Student: An aspartate on one helix of the target, the HTH-type transcriptional regulator YodB, meets a lysine, two leucines and a tryptophan from our starting nanobody.

The target sequence is: MDRTAENPAAPAGIDTPVPKHASECPVEEWLAFLGHRWNALILWHLQTGPKRHGELVGCLAGITPKVLTERLDGLEQRGLVSRELLASFPRGVLYTLSARGRSLVLVLDQLEVWAKTGVAHERTN

The starting nanobody is: QLQLVESGGGLVQAGGSMRLSCAASRNIRYYLVGWHRQAPGKQRELVAKILLLTPVYADSVKGRFTISRDNTKNTVYLQMNSLKVEDTAVYYCAALDVEENEWYWGQGTQVTVSS

Backbone model:
């Protein structure tokens, strides 16, 4: 995505080819969202399988149930997490990564590998 | 381009063991490598992956499956023990190519666990 801010002026009626602030740049919005505490960790833990709310509280040292609920709501609103109402015993809600959430984890893996291999690759030879 | 070819799938009884292999067309020493699976009517999901030192396993296979690699043979393995009918799926090898920063996938191998 080639988005450059090479034109300093933003005259009325001219469509600017580059974003001027966060709400116009999807990557920046996603970085701000994922930079909030817990969001990436929740996705990371859900990649191993569906989990109940209490299981996620147990996986995330220091999170409160209220904060987890708020984070899960935001992840669901963004289409990254789905909930399933369990009809069988024990009843409750099961949280799973959506297809989009699984794709995002793959992108996060790309970022992790990129960040690590630039350093570790040079040291092993 | 990295190419991945899976082998070792087939039919196995519940409780049995099977080892999947994934031959890579080039050195995979610094790759994130893994296995995913897709059961009929379900989304493709993580089974196991490894970057550097620590593997990550799906909850449903933890303690039963082991991912490993042999960098001298450019091969990734999945040792599957205590197999269950629920493990029936097409298993895909995956690797993240650091130079191209792209995910590469094999064509998959069928694993069928009979009761």
């Amino acid at each position: 995505m080639d988005r450059t801010a090479e034109n300093p002026a933003a005259p009325a009626g001219i469509d600017t080819p580059v974003p001027k602030h966060a709400s116009e740049c999807p990557v920046e919005e996603w970085l701000a969202f994922l930079g909030h505490r817990w969001n990436a960790l929740i996705l990371w833990h859900l990649q191993t399988g569906p989990k109940r709310h209490g299981e996620l509280v147990g996986c995330l040292a220091g999170i409160t149930p209220k904060v987890l609920t708020e984070r899960l709501d935001g992840l669901e609103q963004r289409g990254l997490v789905s909930r399933e109402l369990l009809a069988s015993f024990p009843r409750g809600v099961l949280y799973t990564l959506s297809a989009r959430g699984r794709s995002l984890v793959l992108v996060l893996d790309q970022l992790e590998v990129w960040a690590k291999t630039g350093v570790a690759h040079e040291r092993t030879n | 381009q990295l190419q991945l070819v899976e082998s070792g799938g087939g039919l196995v009884q519940a409780g049995g063991s099977m080892r999947l292999s994934c031959a890579a067309s080039r050195n995979i020493r610094y790759y994130l490598v893994g296995w995913h699976r897709q059961a009929p009517g379900k989304q493709r999901e993580l089974v196991a992956k490894i970057l550097l030192l620590t593997p990550v396993y799906a909850d449903s296979v933890k303690g039963r499956f082991t991912i490993s690699r042999d960098n001298t043979k450019n091969t990734v393995y999945l040792q599957m023990n205590s197999l269950k009918v629920e493990d029936t799926a097409v298993y895909y090898c995956a690797a993240l190519d650091v130079e191209e920063n792209e995910w590469y996938w094999g064509q998959g191998t069928q694993v069928t666990v009979s009761s």

Tutor: That is the target's Asp109, with each chain numbered sequentially rather than by an antibody scheme. Every structure and binding effect we discuss is computed, not measured.

Student: What does Tyr57Phe do? The binder's Tyr57, in CDR2, only grazes the target's Thr48.

Tutor: Predicted binding is essentially unchanged, so the start remains our baseline for comparison. Phenylalanine brushes Thr48 just as lightly, suggesting that the hydroxyl contributes little.

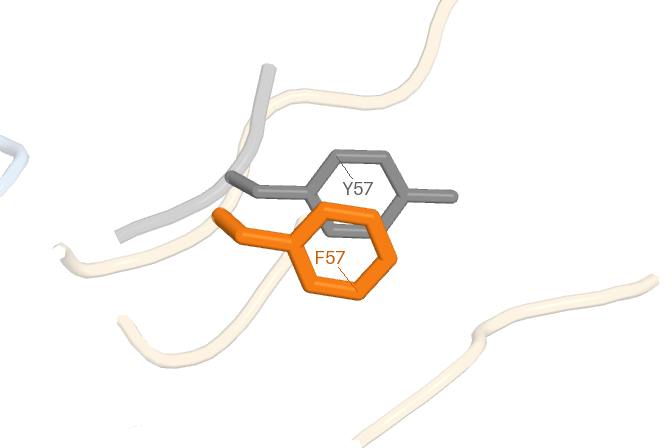
Tyr57Phe, with the old side chain gray and the new one orange; target residues, blue in close-ups, are too distant to appear here. The close-ups each come from a single predicted structure, whose polar contacts are dashed; the text follows the consensus of the predictions, so the two can differ.

Student: In CDR3, Asn101 hydrogen-bonds through its backbone to the target's Gln110. What about Asn101Phe?

Tutor: The predicted effect is positive, and this becomes the baseline. The backbone bond survives, while the ring settles against the target's Val113 and Trp114. Covering those nonpolar side chains probably supplies the gain.

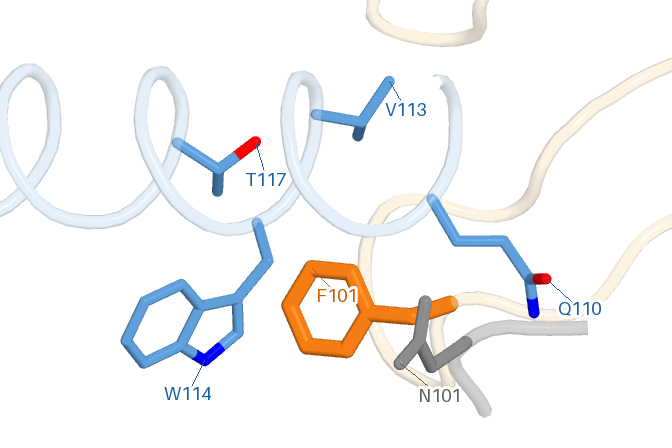
Asn101Phe beside the target's Gln110, Val113, Trp114 and Thr117.

Student: Val56Ser changes a CDR2 residue that rests on the target's Trp44. How does it fare?

Tutor: It comes out far behind in the prediction, with no reliable bound arrangement. Small, polar serine is presumably a poor substitute for valine's methyl groups against an indole ring.

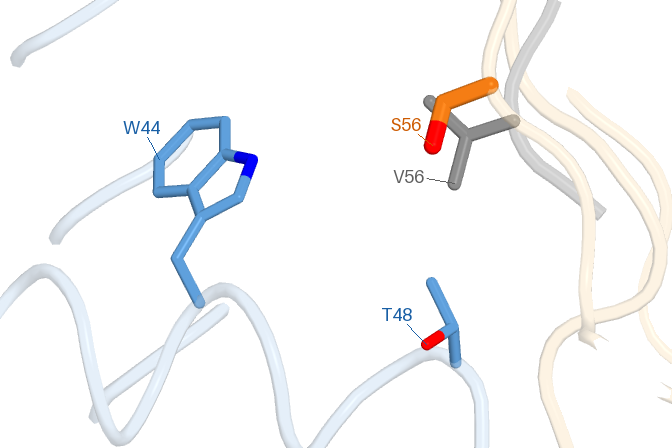
Val56Ser with the target's Trp44 and Thr48.

Student: And Lys49His + Leu51His, both in CDR2? Lys49 hydrogen-bonds to the target's Gln47 and forms a salt bridge with Asp109, while Leu51 lies against its Glu112 and Lys116.

Tutor: Predicted binding is much weaker, and the nanobody cannot be placed with confidence. Histidine is shorter than lysine and mostly neutral, so it could forfeit the salt bridge. It is also more polar than leucine, and either mutation could be responsible.

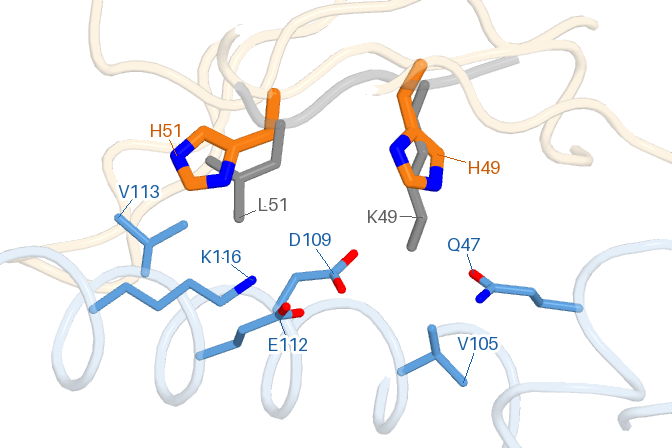
Lys49His + Leu51His laid onto the baseline's pose, near the target's Gln47, Asp109, Glu112 and Lys116.

Student: Trp103 in CDR3 contacts the target's Leu106, Asp109 and Gln110, and hydrogen-bonds to the Leu106 backbone. What happens with Trp103Tyr?

Tutor: That is a predicted loss. Tyrosine still touches Leu106 and Asp109, but hydrogen-bonds to Asp109 instead and leaves Gln110. Elsewhere, the binder's Val98 picks up the target's Trp114, while its Gln43 and Phe101 lose the target's Ala99 and Val113, respectively. The larger indole seems to fit better.

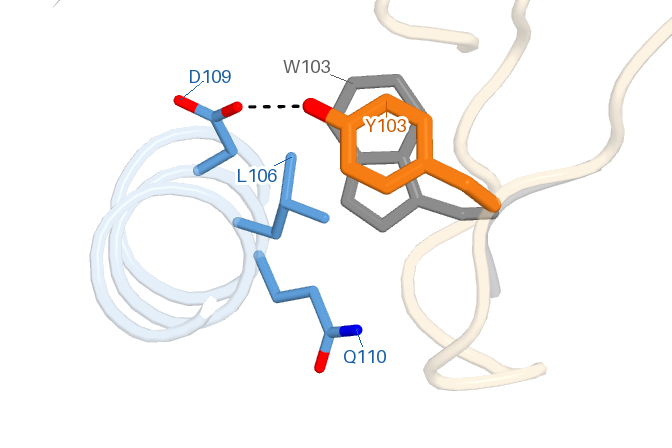
Trp103Tyr against the target's Leu106, Asp109 and Gln110.

Student: What about Leu96Gln? This CDR3 leucine nestles among the target's Asp109, Gln110 and Val113.

Tutor: The predicted effect is strongly negative, and no dependable complex emerges. An amide here would likely give up water without finding good replacement hydrogen bonds.

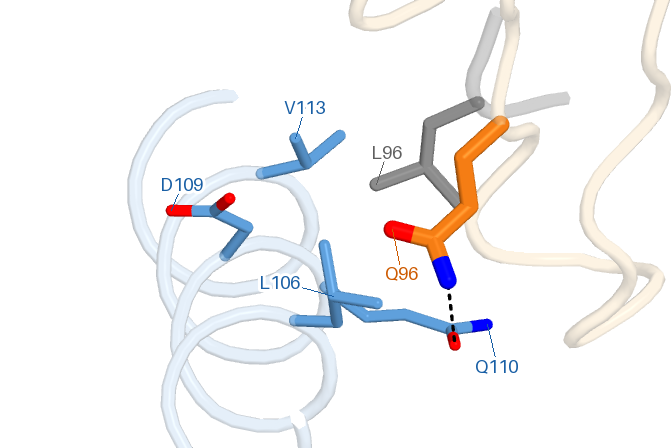
Leu96Gln with the target's Leu106, Asp109, Gln110 and Val113.

Student: Tyr57Ser removes the ring that skims the target's Thr48. What follows?

Tutor: The design comes out about level in the prediction, so the baseline stays. Serine keeps a marginal contact with Thr48, and the ring appears dispensable.

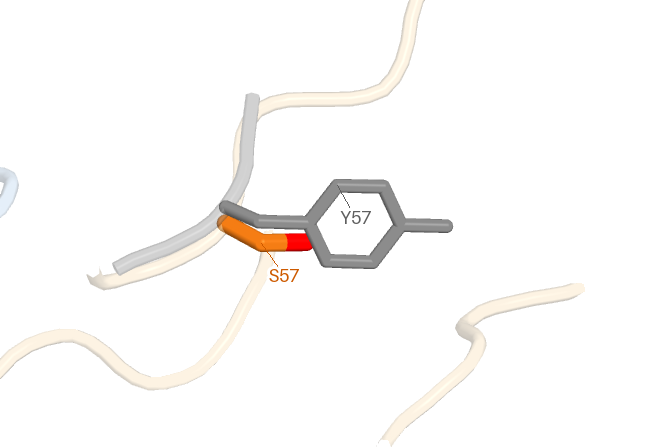
Tyr57Ser, with no target residue near enough to draw.

Student: How does Leu51Tyr do, where leucine touches the target's Glu112 and Lys116?

Tutor: It brings a large predicted gain and joins Phe101 in the baseline. Tyrosine retains both contacts and adds the target's Val113. Its broad ring plausibly spans the valine and the hydrocarbon stems of the two charged residues.

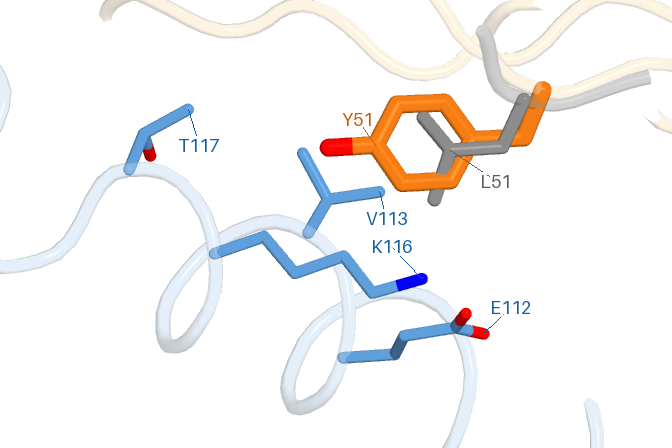
Leu51Tyr beside the target's Glu112, Val113, Lys116 and Thr117.

Student: Tyr51Thr + Tyr57Leu replaces both that ring and the one grazing the target's Thr48. What is the result?

Tutor: It falls far behind in the prediction. Thr51 only brushes the target's Trp44 and Glu112, and Leu57 stays marginal at Thr48. The binder's Val98 gains the target's Val113, but its Gln43 loses the target's Ala99. Lost packing at 51 may matter, though this design does not separate the two mutations.

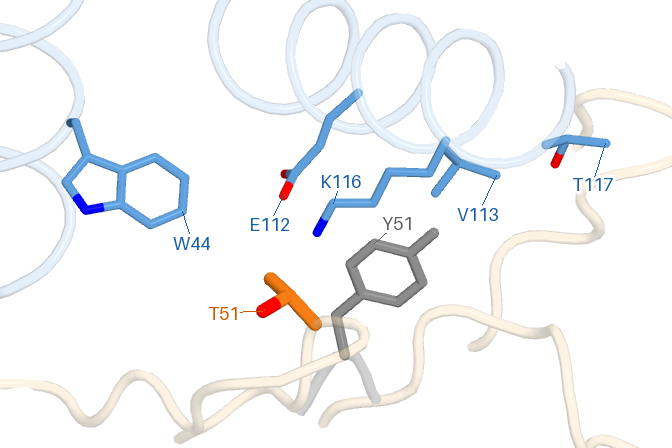
Tyr51Thr with the target's Trp44, Glu112, Val113 and Lys116.

Student: In the baseline, Phe101 now touches the target's Val113, Trp114 and Thr117, keeping its backbone bond to Gln110. What does Phe101Trp do?

Tutor: Predicted binding is far weaker. There is no trustworthy pose from which to read contacts, so it is only a guess that the double ring is too bulky.

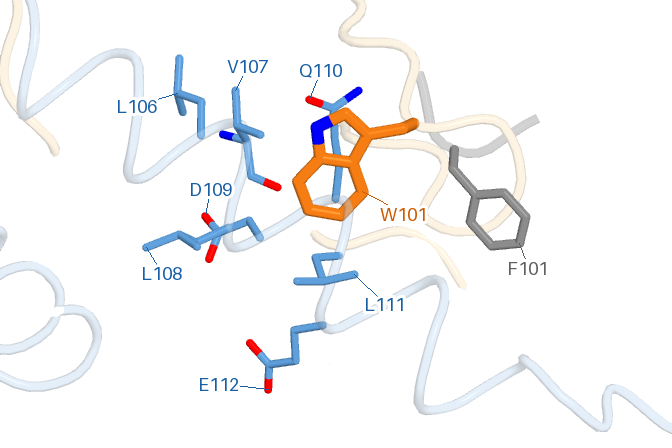
Phe101Trp laid onto the baseline's pose, with target residues Leu106 through Glu112.

Student: And Leu96Phe, at the leucine contacting the target's Asp109, Gln110 and Val113?

Tutor: The predicted loss is large. Phenylalanine keeps Gln110 and Val113 but not Asp109, and the nanobody shifts. Its Phe101 leaves the target's Val113, and its Trp105 leaves the target's Leu106. The ring probably needs more room than this spot offers.

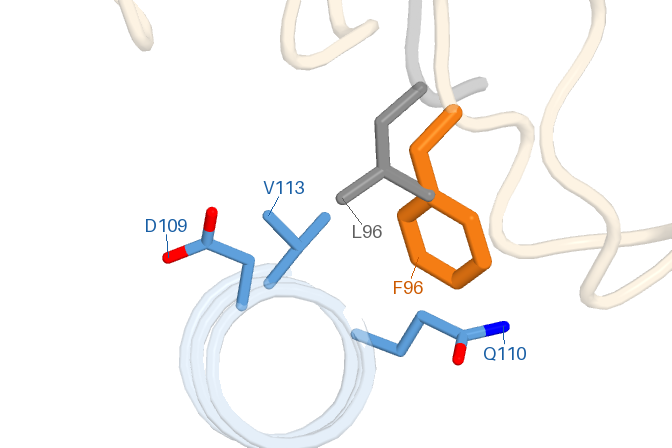
Leu96Phe among the target's Asp109, Gln110 and Val113.

Student: Tyr30Asn + Pro55Ile alters CDR1 and CDR2 residues that have no consistent contact with the target. How does it compare?

Tutor: It comes out ahead in the prediction, and both mutations enter the baseline. Neither new residue touches the target steadily, so contacts do not explain the result. Loop shape might be involved, but neither mutation can be credited alone.

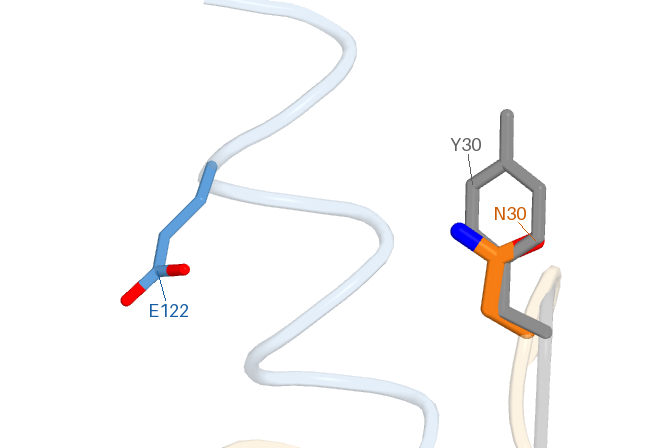
Tyr30Asn with the target's Glu122.

Student: What about Trp103Glu, replacing the indole that lies on the target's Leu106, Asp109 and Gln110?

Tutor: The predicted effect is strongly negative, leaving the binding arrangement uncertain. Glutamate lacks the indole's broad surface and hydrogen-bond donor, and its charge may repel Asp109.

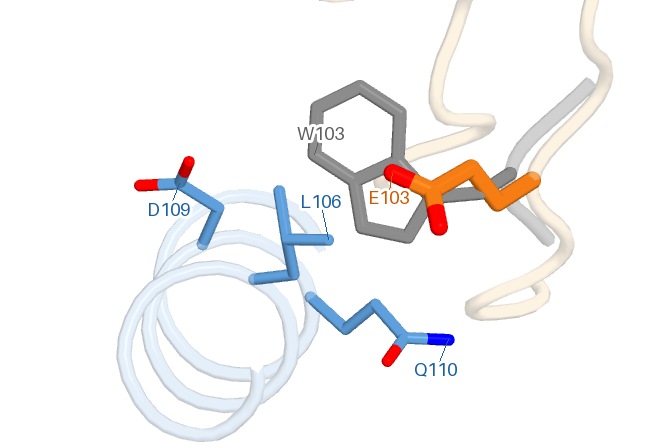
Trp103Glu laid onto the baseline's pose, beside the target's Leu106, Asp109 and Gln110.

Student: Tyr51 covers the target's Glu112, Val113 and Lys116. What does Tyr51Ile change?

Tutor: Predicted binding is weaker. Isoleucine touches the target's Asp109 and Val113, giving up Glu112 and Lys116. The binder's Tyr31 and Leu52 reach the target's Thr117 and Lys116, respectively, but its Leu96 and Trp103 lose Asp109, and its Phe101 loses Thr117. Hydrophobicity alone apparently cannot replace the ring's reach.

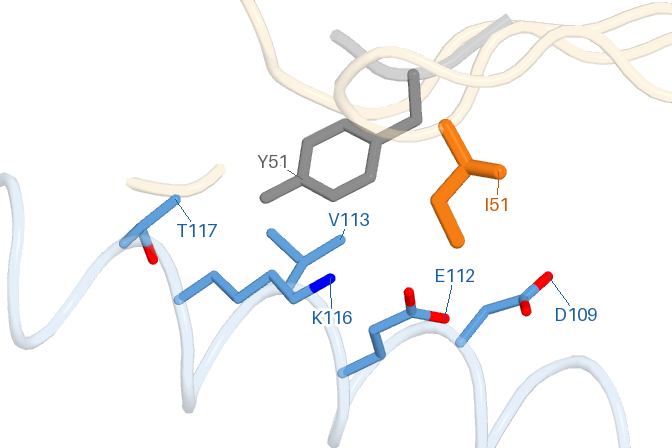
Tyr51Ile near the target's Asp109, Glu112, Val113 and Lys116.

Student: And Tyr51Lys, starting from those same three tyrosine contacts?

Tutor: That gives a large predicted loss. The lysine forms a salt bridge with the target's Glu112 but misses Val113 and Lys116. On the binder, Leu52 picks up the Lys116 contact, and Val98 gains the Val113 contact while Leu32 loses it. One charge pair seems a poor trade for broad packing.

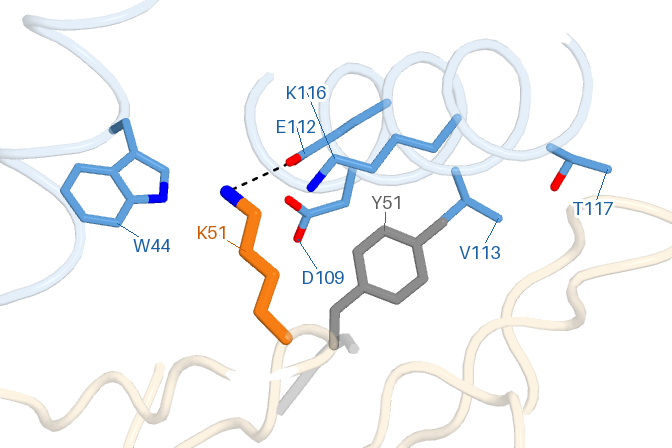
Tyr51Lys with the target's Asp109, Glu112, Val113 and Lys116.

Student: Leu96Val shortens the side chain that meets the target's Asp109, Gln110 and Val113. How does that go?

Tutor: The predicted effect is negative. Valine holds Gln110 and Val113 but no longer reaches Asp109, so it probably underfills the space.

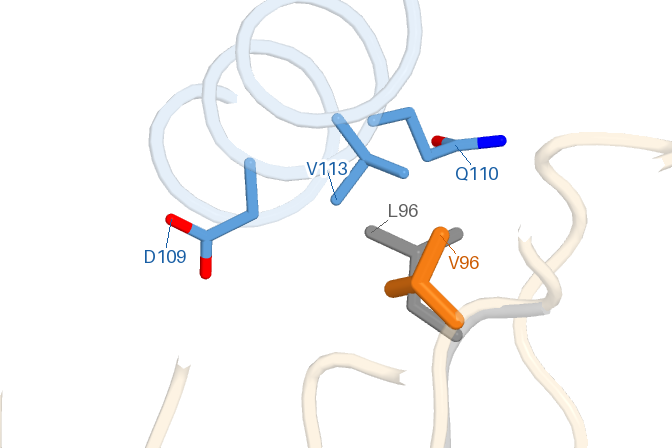
Leu96Val beside the target's Asp109, Gln110 and Val113.

Student: Which design is best overall?

Tutor: The one carrying Tyr30Asn + Leu51Tyr + Pro55Ile + Asn101Phe. Its predicted binding is far stronger than the start's, and its interface is modelled with confidence.

Its sequence is: QLQLVESGGGLVQAGGSMRLSCAASRNIRNYLVGWHRQAPGKQRELVAKIYLLTIVYADSVKGRFTISRDNTKNTVYLQMNSLKVEDTAVYYCAALDVEEFEWYWGQGTQVTVSS

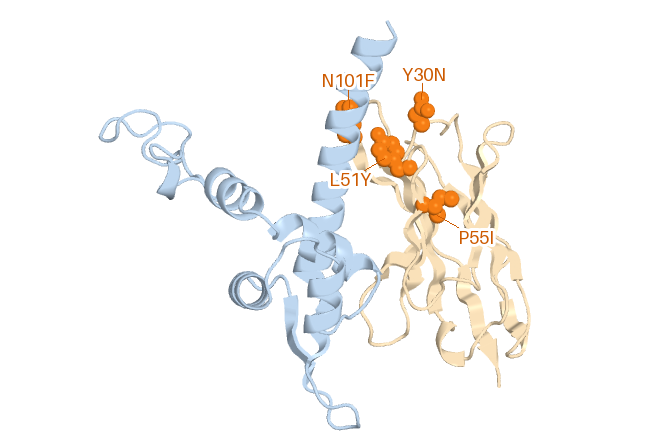
The whole final complex, with the target pale blue, the binder pale orange and side chains that differ from the start as orange spheres.

Student: So what does this target want from a binder?

Tutor: The predictions favor well-fitted nonpolar and aromatic side chains along the target helix from Leu106 to Thr117. On the binder, that means tyrosine at 51, leucine at 96 and phenylalanine at 101, all converging on the target's Val113, plus tryptophan at 103 bonding to the target's Leu106 backbone. They also favor valine over serine at 56.

The best design keeps polar links from its Lys49 to the target's Gln47 and Asp109, and from its Asp59 to the target's Thr48 and Lys51, although no design isolates their value. Binder position 57 looks tolerant, and Asn30 and Ile55 are supported only as a pair.

The predictions argue against shrinking, enlarging or adding polarity to Leu96, enlarging Phe101, placing an acid at 103, or giving up the ring at 51, even for a salt bridge.